A leucine on a loop of the target, a DUF2141 domain-containing protein, sits right where the heavy-chain CDRs of our starting antibody Fv converge. Around it lie strands and loops offering a mix of greasy and charged side chains. Every structure here, and every gain, loss or tie, is a computed estimate and not a measurement.

The target sequence is: MGLGAGLALPARAASLQLNFPDLKPVGQIAWAIHSDAAAWARRGPPLRSGVARVGSPVVVDLPAGQYGVMAYHDRNSDLKLNTLPIGLPTEPYGFSNNSRGRFGPPSWEAARFTLPAEGLQQSIRLR

The starting antibody is: VH: QVQLVQSGAEVKKPGSSVKVSCKASGGENDIHLAIWVRQAPGQGLEWMGRIITESGTTNYAQKFQGRVTITADKSTTTAYMELSSLRSEDTAVYYCARDVVTPFFSGLLDWGQGTLVTVSS VL: DIQMTQSPSTLSASVGDRVTITCRASQSISSDLAWYQQKPGKAPKLLIYKANGLQSGVPSRFSGSGSGTEFTLTISSLQPDDFATYYCQQYYSTRLTFGQGTKLEIK

Predicted complex (target, then binder):
Amino acid sequence: MGLGAGLALPARAASLQLNFPDLKPVGQIAWAIHSDAAAWARRGPPLRSGVARVGSPVVVDLPAGQYGVMAYHDRNSDLKLNTLPIGLPTEPYGFSNNSRGRFGPPSWEAARFTLPAEGLQQSIRLR
Amino acid sequence: QVQLVQSGAEVKKPGSSVKVSCKASGGENDIHLAIWVRQAPGQGLEWMGRIITESGTTNYAQKFQGRVTITADKSTTTAYMELSSLRSEDTAVYYCARDVVTPFFSGLLDWGQGTLVTVSS
Amino acid sequence: DIQMTQSPSTLSASVGDRVTITCRASQSISSDLAWYQQKPGKAPKLLIYKANGLQSGVPSRFSGSGSGTEFTLTISSLQPDDFATYYCQQYYSTRLTFGQGTKLEIK
């Protein structure tokens, strides 16, 4: 019989690195991470969000699990995804797995990916 | 879920300055977009300005241009608002908030508890 | 700056009433409008984003509508917890502005 008082292991965050390649070095990247399929579908608030310099990776520590990413190249630094009157974006944008939707984000199933405990890097092209 | 904790209440004399802090803690501990809003007693909400913490880029309400300075320290996950040349009408509760922006969402999801600044002789 | 004008400034109502608060923008803001609820001594709380999107945890009796220059917040059946001050806020411009507020009081 071993001594029973094991320490609880601390929850380990896994490192997610996001890269946004091949962009003009103007403006900034606005990014968001969801972990909730319903919030993704209803276009609600993300789990995490932020702003990054063009050319800099985004590194976020998260529990291992399922995630989806959306981002846009905020070329004029107004923190808005500029659109035509009918709602179609005029700034480059993209989603995890380089997935695309017809009008809005792709389905959660298309965009979701697994962040394993050892971490993950994903490159997302904004078009 | 982030928690925003602001510095304590202050009493100031006219003509002086005040610097209020807003520290992020809890779940996400990084503030990418911080805004400051004030509310005078019995009055409405008044936006003062915003900082993008990565670049240090600020945007101020015209009313406060020249008197307000918003800064951030990424290493401590803290944003600051300094208001100079204080007057009695600057007596208010000062709030920080985390602005969250995506292509489909914008909103002030997390707010600090507020800091009462009283300006009196 | 874009001016946001709310009406009424004060509204008296009873539990169970349907109430409507309006917000007018001095220029078109598309649908870039949020609604906040504030109770005395507390920070504001987001209710509605993008004119009509209901924030998580907000009761379904709250709804928003409108676009351009005219927006409404509706509470379909007023509850005791809903007596508060309500603010609209535009985020169309990089210089954000709030409406002056509508105080909803018990009749």
């Amino acid at each position: 019989m071993g001594l029973g008082a094991g320490l609880a292991l601390p929850a380990r965050a896994a490192s997610l690195q996001l890269n946004f390649p091949d962009l003009k070095p103007v403006g900034q990247i606005a990014w968001a991470i969801h972990s909730d399929a319903a919030a993704w579908a209803r276009r609600g608030p993300p789990l995490r969000s932020g702003v990054a310099r063009v050319g800099s990776p985004v590194v976020v520590d998260l529990p291992a699990g399922q995630y989806g990413v959306m981002a846009y190249h905020d070329r004029n630094s107004d923190l808005k995804l500029n659109t035509l009157p009918i709602g179609l974006p005029t700034e480059p944008y993209g989603f995890s797995n380089n997935s695309r939707g017809r009008f809005g984000p792709p389905s959660w199933e298309a965009a979701r990916f697994t962040l394993p405990a050892e971490g993950l890097q994903q490159s997302i092209r904004l078009r | 879920q982030v928690q925003l904790v602001q510095s304590g209440a202050e009493v100031k004399k006219p003509g002086s300055s005040v610097k209020v802090s807003c520290k992020a803690s809890g779940g996400e501990n990084d503030i990418h977009l911080a805004i400051w809003v004030r509310q005078a007693p019995g009055q409405g909400l008044e936006w003062m300005g915003r900082i993008i913490t990565e670049s240090g880029t600020t945007n101020y309400a015209q009313k406060f241009q020249g008197r307000v300075t918003i800064t951030a320290d990424k290493s401590t996950t803290t944003a600051y608002m300094e208001l100079s040349s204080l007057r009695s009408e600057d007596t208010a509760v000062y709030y920080c908030a985390r602005d969250v922006v995506t292509p489909f969402f914008s909103g002030l999801l997390d707010w600090g508890q507020g800091t009462l600044v009283t300006v009196s002789s | 700056d874009i001016q946001m004008t709310q009406s009424p400034s004060t509204l008296s109502a009873s539990v169970g009433d349907r109430v409507t608060i309006t917000c007018r923008a001095s220029q078109s803001i598309s649908s870039d409008l949020a609604w906040y609820q504030q109770k005395p001594g507390k920070a504001p709380k987001l209710l509605i984003y993008k004119a009509n999107g209901l924030q998580s945890g907000v009761p379904s009796r709250f709804s928003g509508s409108g676009s351009g220059t005219e927006f409404t917040l509706t509470i379909s059946s007023l509850q005791p917890d809903d007596f508060a001050t309500y603010y609209c806020q535009q985020y169309y411009s990089t210089r954000l502005t709030f409406g002056q507020g509508t105080k909803l009081e018990i009749k």

Numbering runs sequentially along each chain. Antibody positions carry a VH or VL tag, and untagged residues belong to the target. That central leucine is Leu79.

## A charge swap in CDR-H1

Would one expect VH D30R to bind less well than the starting design? No, comparable binding is predicted. Neither VH Asp30 nor the arginine keeps steady contact with the target, so the reversed charge has no obvious partner. The salt bridge from VH Glu54 to Arg53 disappears at no apparent cost. The starting design remains the running best.

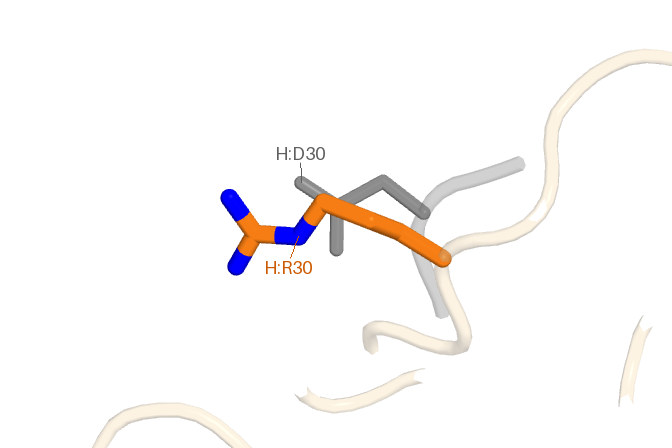
VH D30R, with no target residue near enough to draw; close-ups show the old side chain in gray, the new one in orange and target residues in blue. Throughout, dashed lines are the polar contacts of just the one model drawn; a bond that most other predictions lack is treated as absent in the text.

## Isoleucine at VH 104

Does VH F104I reduce predicted binding? Yes, sharply. In CDR-H3, VH Phe104 rests against Arg43, Met70 and Pro105, while the isoleucine variant yields no reliable docked structure. Both side chains are hydrophobic, so the likely loss is the reach and flat face of the ring. Phenylalanine stays.

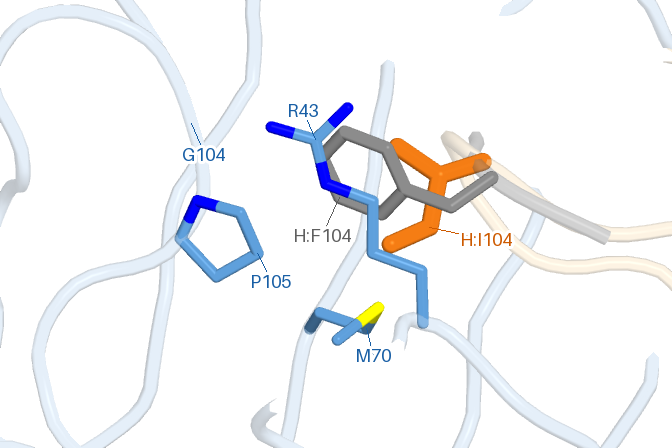
VH F104I with Arg43, Met70, Gly104 and Pro105.

## The CDR-H3 proline

Would ordering VH P103I get us a better binder? Yes, a far better one, by prediction. VH Pro103 touches Met70, Tyr72 and Leu81. Isoleucine keeps those contacts and adds Ala71 and Phe95, suggesting that it fills a hydrophobic pocket that the compact proline only partly occupies. This variant becomes the running best.

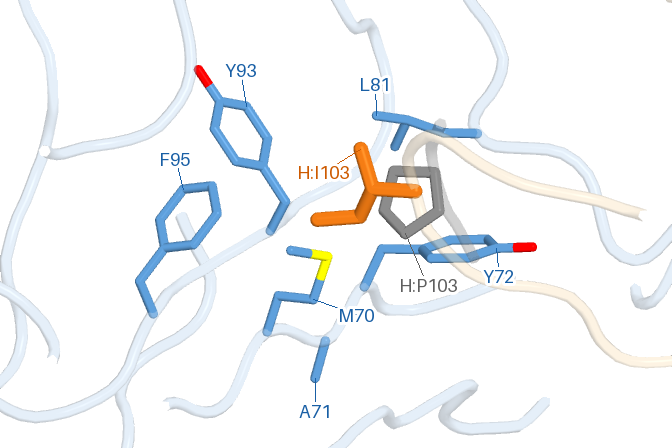
VH P103I among Met70, Ala71, Tyr72, Leu81, Tyr93 and Phe95.

## VH 100 and VH 105

Does VH V100A + F105Q improve modelled affinity? No, it drops steeply. In CDR-H3, VH Val100 leans on Pro46, and VH Phe105 covers Gly44 and Pro45. The smaller alanine only grazes Pro46 and Ser49, and the polar glutamine just brushes Arg43.

The antibody shifts, picking up contacts with Leu81, Pro45 and Arg42 while loosening its hold on Val51 and Leu79. Less nonpolar cover for the proline-rich loop is a plausible cause, though we cannot divide the blame between the mutations. Neither is kept.

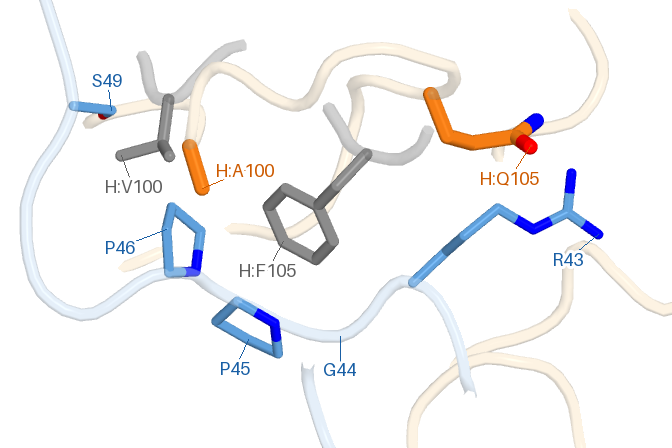
VH V100A + F105Q with Arg43, Gly44, Pro45, Pro46 and Ser49.

## Back to VH 30

What does VH D30R do to affinity now that VH Ile103 is in place? The prediction shows no discernible effect. Once again, neither aspartate nor arginine engages the target steadily, so even a CDR position can be a bystander. The running best is unchanged.

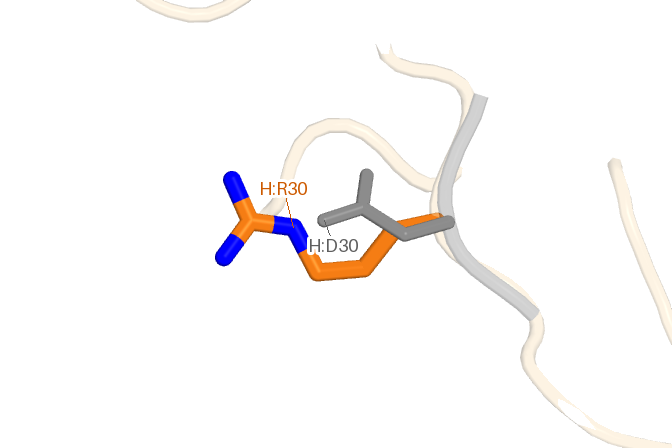
VH D30R, with no target residue close enough to show.

## Glutamine at VH 103

How does VH I103Q bind compared with the running best? It is predicted to bind far more weakly. Glutamine still meets Met70, Tyr72 and Leu81 but gives up isoleucine's contacts with Ala71 and Phe95. A hydrogen bond from VL Tyr49 to Arg42 also goes. Burying a polar amide among these largely nonpolar side chains is probably costly, and isoleucine stays.

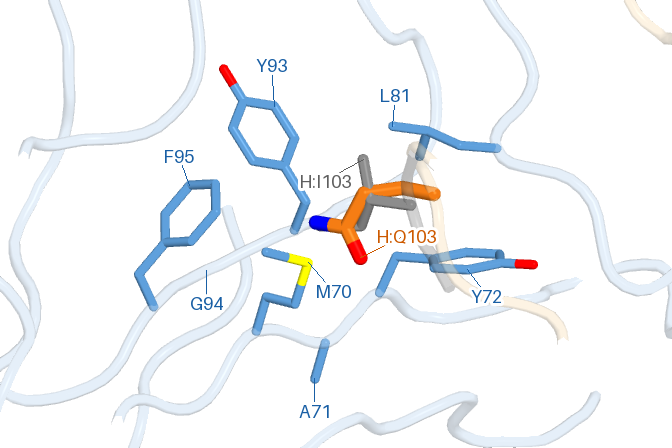
VH I103Q with Met70, Ala71, Tyr72, Leu81 and Phe95.

## A ring in CDR-H2

Would one anticipate weaker binding from VH E54F? No, the prediction is for tighter binding. VH Glu54 pairs its charge with Arg53, whereas phenylalanine spreads across Gln28, Val51, Ala52 and Arg53. That broad packing seems to be worth more than the salt bridge, even with the bond from VL Tyr49 to Arg42 lost. The mutation joins the running best.

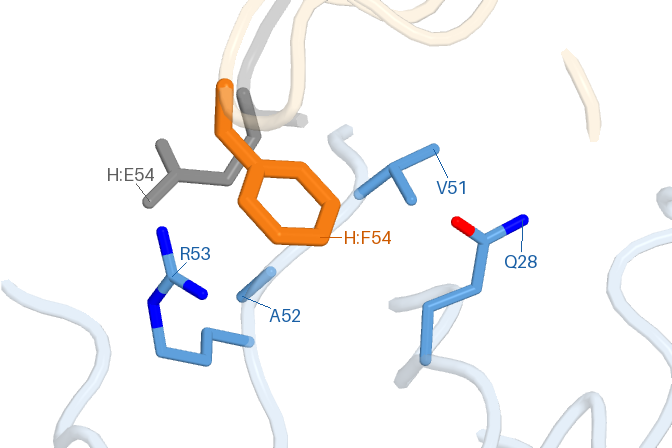
VH E54F with Gln28, Val51, Ala52 and Arg53.

## A mutation in each chain

Does VH F104Y + VL Q55L reduce predicted binding? No, it increases it. VH Tyr104 keeps the neighbors that phenylalanine has in the running best: Arg43, Met70, Phe95 and Pro105. In CDR-L2, VL Gln55 hardly reaches Pro45, but leucine settles against it, a natural match for proline's nonpolar ring. Neither mutation is tested alone, so the credit belongs to the pair, and both are carried forward.

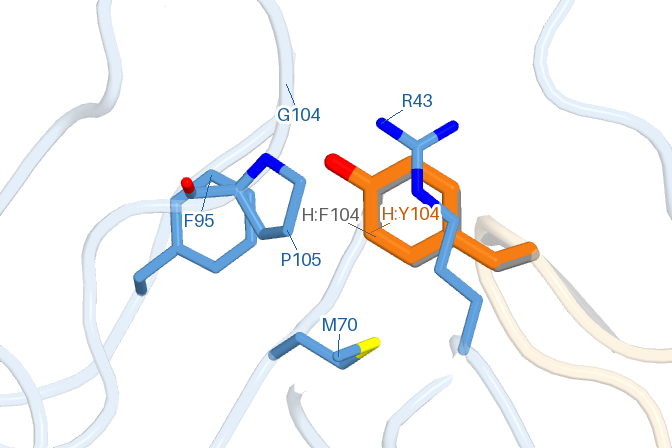
VH F104Y with Arg43, Met70, Phe95, Gly104 and Pro105.

## Aspartate at VH 105

Would VH F105D be a better binder to order? No, it is predicted to be much worse. VH Phe105 lies over Gly44 and Pro45, and with aspartate the model finds no convincing way to dock the antibody. Glycine and proline offer a surface to lie against but no charge to balance a carboxylate. This fits the earlier loss involving glutamine here, and the ring stays.

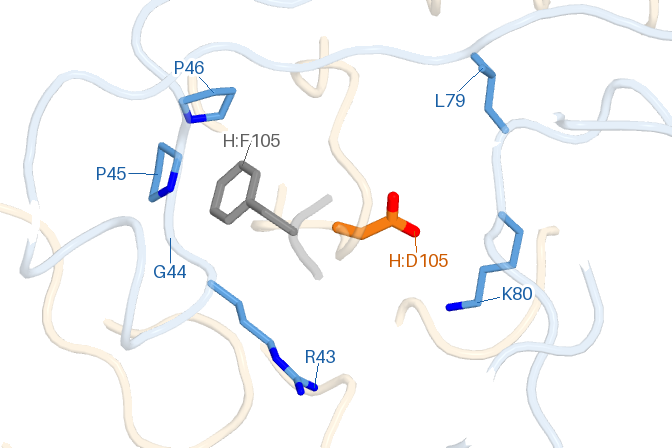
VH F105D with Arg43, Gly44, Pro45, Pro46, Leu79 and Lys80.

## The CDR-H1 histidine

Can VH H32M improve affinity? No, computed affinity drops. VH His32 sits against Gly50 and hydrogen bonds to the backbone of Val51. Methionine touches more of the target (Ser49, Gly50, Val51 and Leu79) but loses that bond. Meanwhile, VH Leu33 and VH Ile52 let go of Val51, and VH Arg50 lets go of Leu79. Histidine may help position these neighbors, and it is retained.

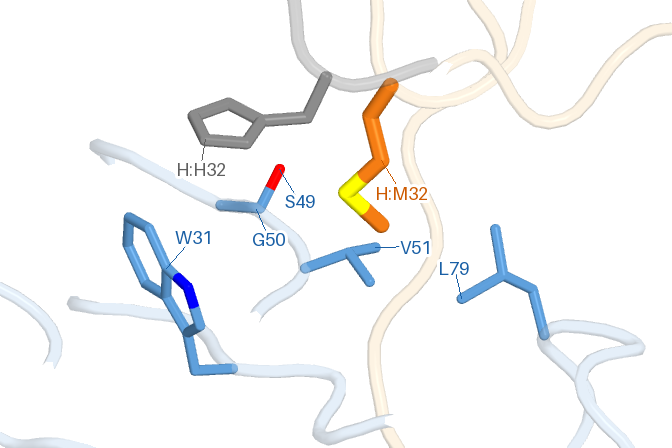
VH H32M with Trp31, Ser49, Gly50, Val51 and Leu79.

## Isoleucine at VH 28

What is the effect of VH E28I on affinity? Essentially none is predicted. VH Glu28, in CDR-H1, lies against Arg48, forms a salt bridge with it and hydrogen bonds to it through its own backbone. Isoleucine keeps only the packing. The polar links seem to add little net benefit, perhaps because water competes for them. The running best stands.

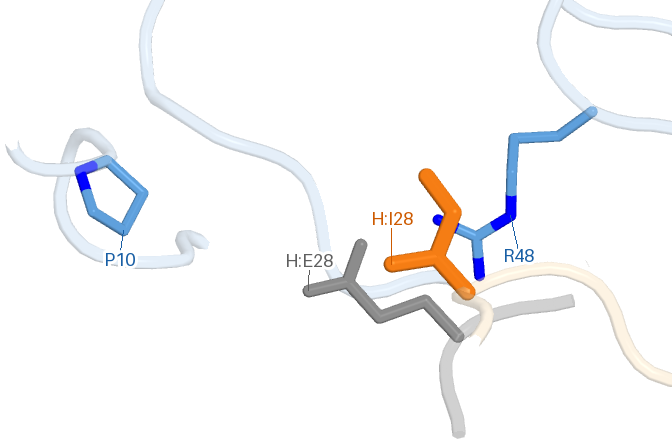
VH E28I with Pro10 and Arg48.

## Aspartate at VH 28

How does VH E28D compare with the running best? Its modelled binding is about the same. The shorter acid keeps the packing and salt bridge with Arg48 but loses the backbone hydrogen bond. Together with the isoleucine result, this suggests a forgiving position. Glutamate stays.

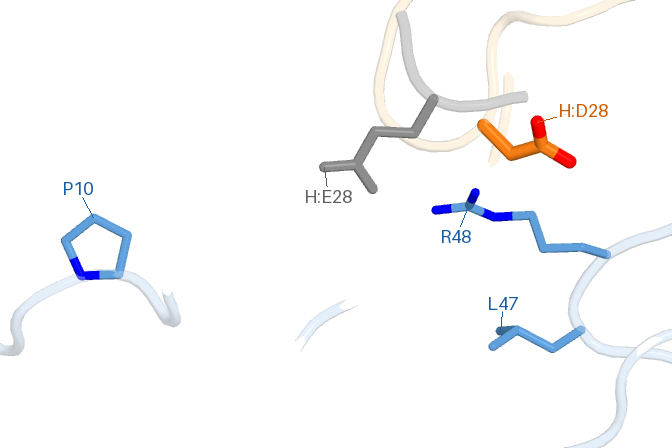
VH E28D with Pro10, Leu47 and Arg48.

## VH 33 and VH 52

Should we expect VH L33F + I52P to bind less well? Yes, much weaker binding is expected. VH Leu33 in CDR-H1 and VH Ile52 in CDR-H2 both press on Val51 and Leu79. Phenylalanine keeps these partners and adds Ser49 and Gly50, but proline has no lasting contact.

VH His32 also loses Gly50 and its bond to Val51, and VH Arg50 loses Leu79. The ring may crowd its neighbors, the proline may distort its loop, or both. The pair is dropped.

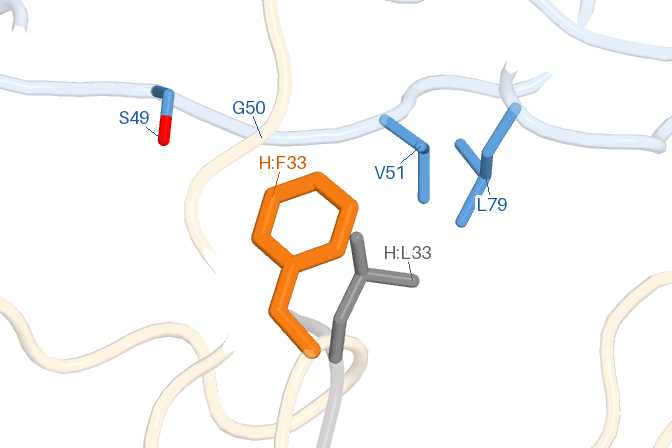
VH L33F with Ser49, Gly50, Val51 and Leu79.

## Tryptophan at VL 55

Does VL L55W weaken predicted binding? Yes, by a wide margin. Tryptophan contacts Pro45 just as leucine does. The framework residue VL Tyr49 gains Pro45 but loses its hydrogen bond to the Arg42 backbone, and VL Tyr92 now packs against Lys80. These changes hardly explain so large a drop, though the indole may simply be too bulky. Leucine stays.

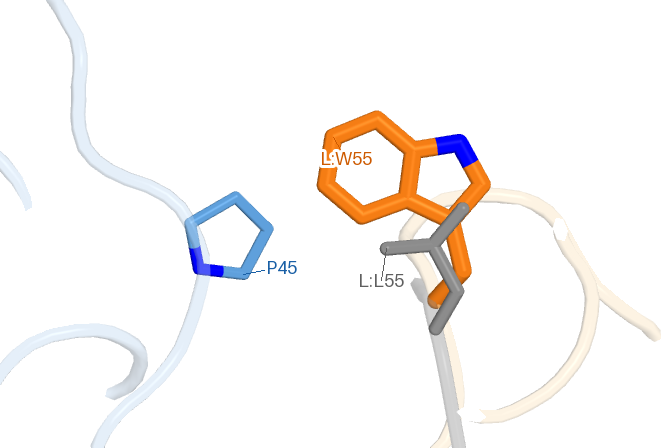
VL L55W beside Pro45.

## Threonine at VH 33

Would ordering VH L33T give us a better binder? No, the prediction is a worse one. VH Leu33 spans Val51 and Leu79, while the shorter, more polar threonine reaches only Leu79. VH Arg50 loses Leu79 and VL Thr94 loses Asp78, and a new backbone hydrogen bond from VL Tyr91 to Lys80 does not make up the difference. Leucine's nonpolar reach seems useful, and we keep it.

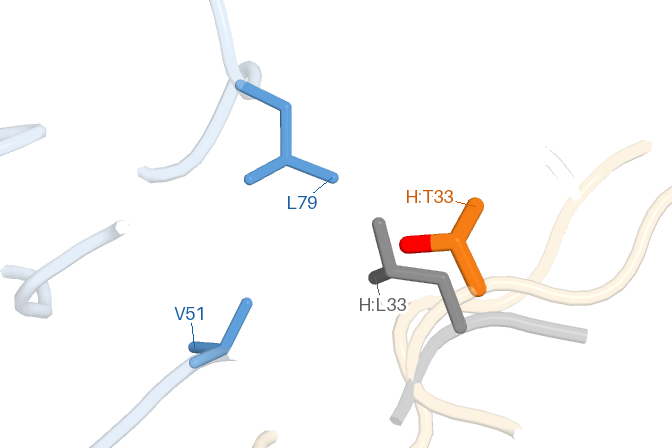
VH L33T with Val51 and Leu79.

## Phenylalanine at VH 109

Does VH L109F improve affinity? No, predicted affinity falls a long way. VH Leu109, at the base of CDR-H3, only skims Pro45, while phenylalanine packs against it. The added contact does not account for the loss; one guess is that the ring disturbs the antibody's own packing. The mutation is left behind.

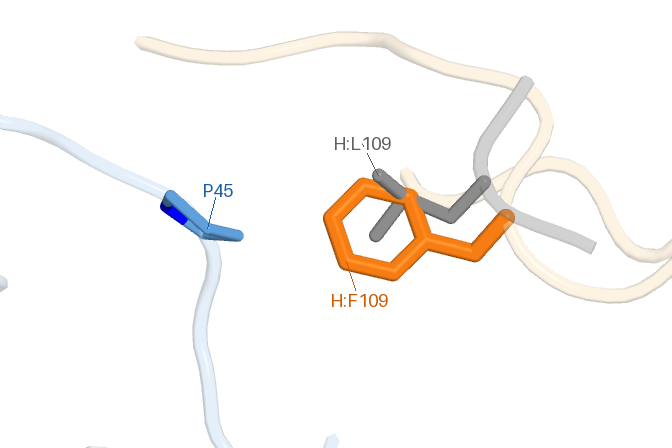
VH L109F beside Pro45.

## Isoleucine at VL 55

How does VL L55I affect affinity? Computed affinity holds steady. Isoleucine takes over leucine's contact with Pro45, and VH Leu109 now rests on that proline too. Set against the tryptophan result, this suggests that a medium-sized aliphatic side chain fits, with its branching mattering little. The running best keeps leucine.

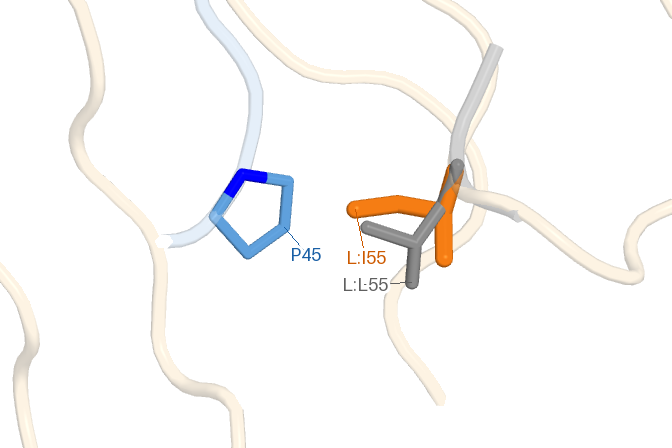
VL L55I beside Pro45.

## What the predictions favor

The best design overall carries VH E54F + P103I + F104Y and VL Q55L. It is predicted to bind far better than the starting antibody, with a confidently modelled interface.

Its sequence is: VH: QVQLVQSGAEVKKPGSSVKVSCKASGGENDIHLAIWVRQAPGQGLEWMGRIITFSGTTNYAQKFQGRVTITADKSTTTAYMELSSLRSEDTAVYYCARDVVTIYFSGLLDWGQGTLVTVSS VL: DIQMTQSPSTLSASVGDRVTITCRASQSISSDLAWYQQKPGKAPKLLIYKANGLLSGVPSRFSGSGSGTEFTLTISSLQPDDFATYYCQQYYSTRLTFGQGTKLEIK

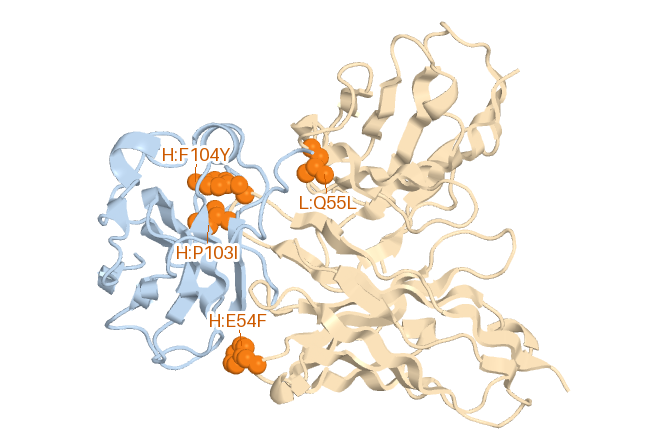
The final complex, with the target in pale blue, the antibody in pale orange and side chains that differ from the start as orange spheres.

The predictions favor a hydrophobic, well-fitted CDR-H3. They call for isoleucine at VH 103, among Met70, Tyr72 and Phe95, and aromatic rings at VH 104, against Arg43 and Pro105, and at VH 105, over Gly44 and Pro45. Leucine or isoleucine at VL 55 also suits Pro45.

Around Val51 and Leu79, they favor phenylalanine at VH 54, the backbone hydrogen bond made by VH His32, and keeping VH Leu33 and VH Ile52 together. VH 28 and VH 30 tolerate the changes tried, and the salt bridges to Arg48 and Arg53 look dispensable.

The things to avoid, on these predictions, are polar or charged side chains at VH 103 and VH 105, a shorter polar residue at VH 33, loss of the ring at VH 104, and bulky aromatics at VL 55 or VH 109.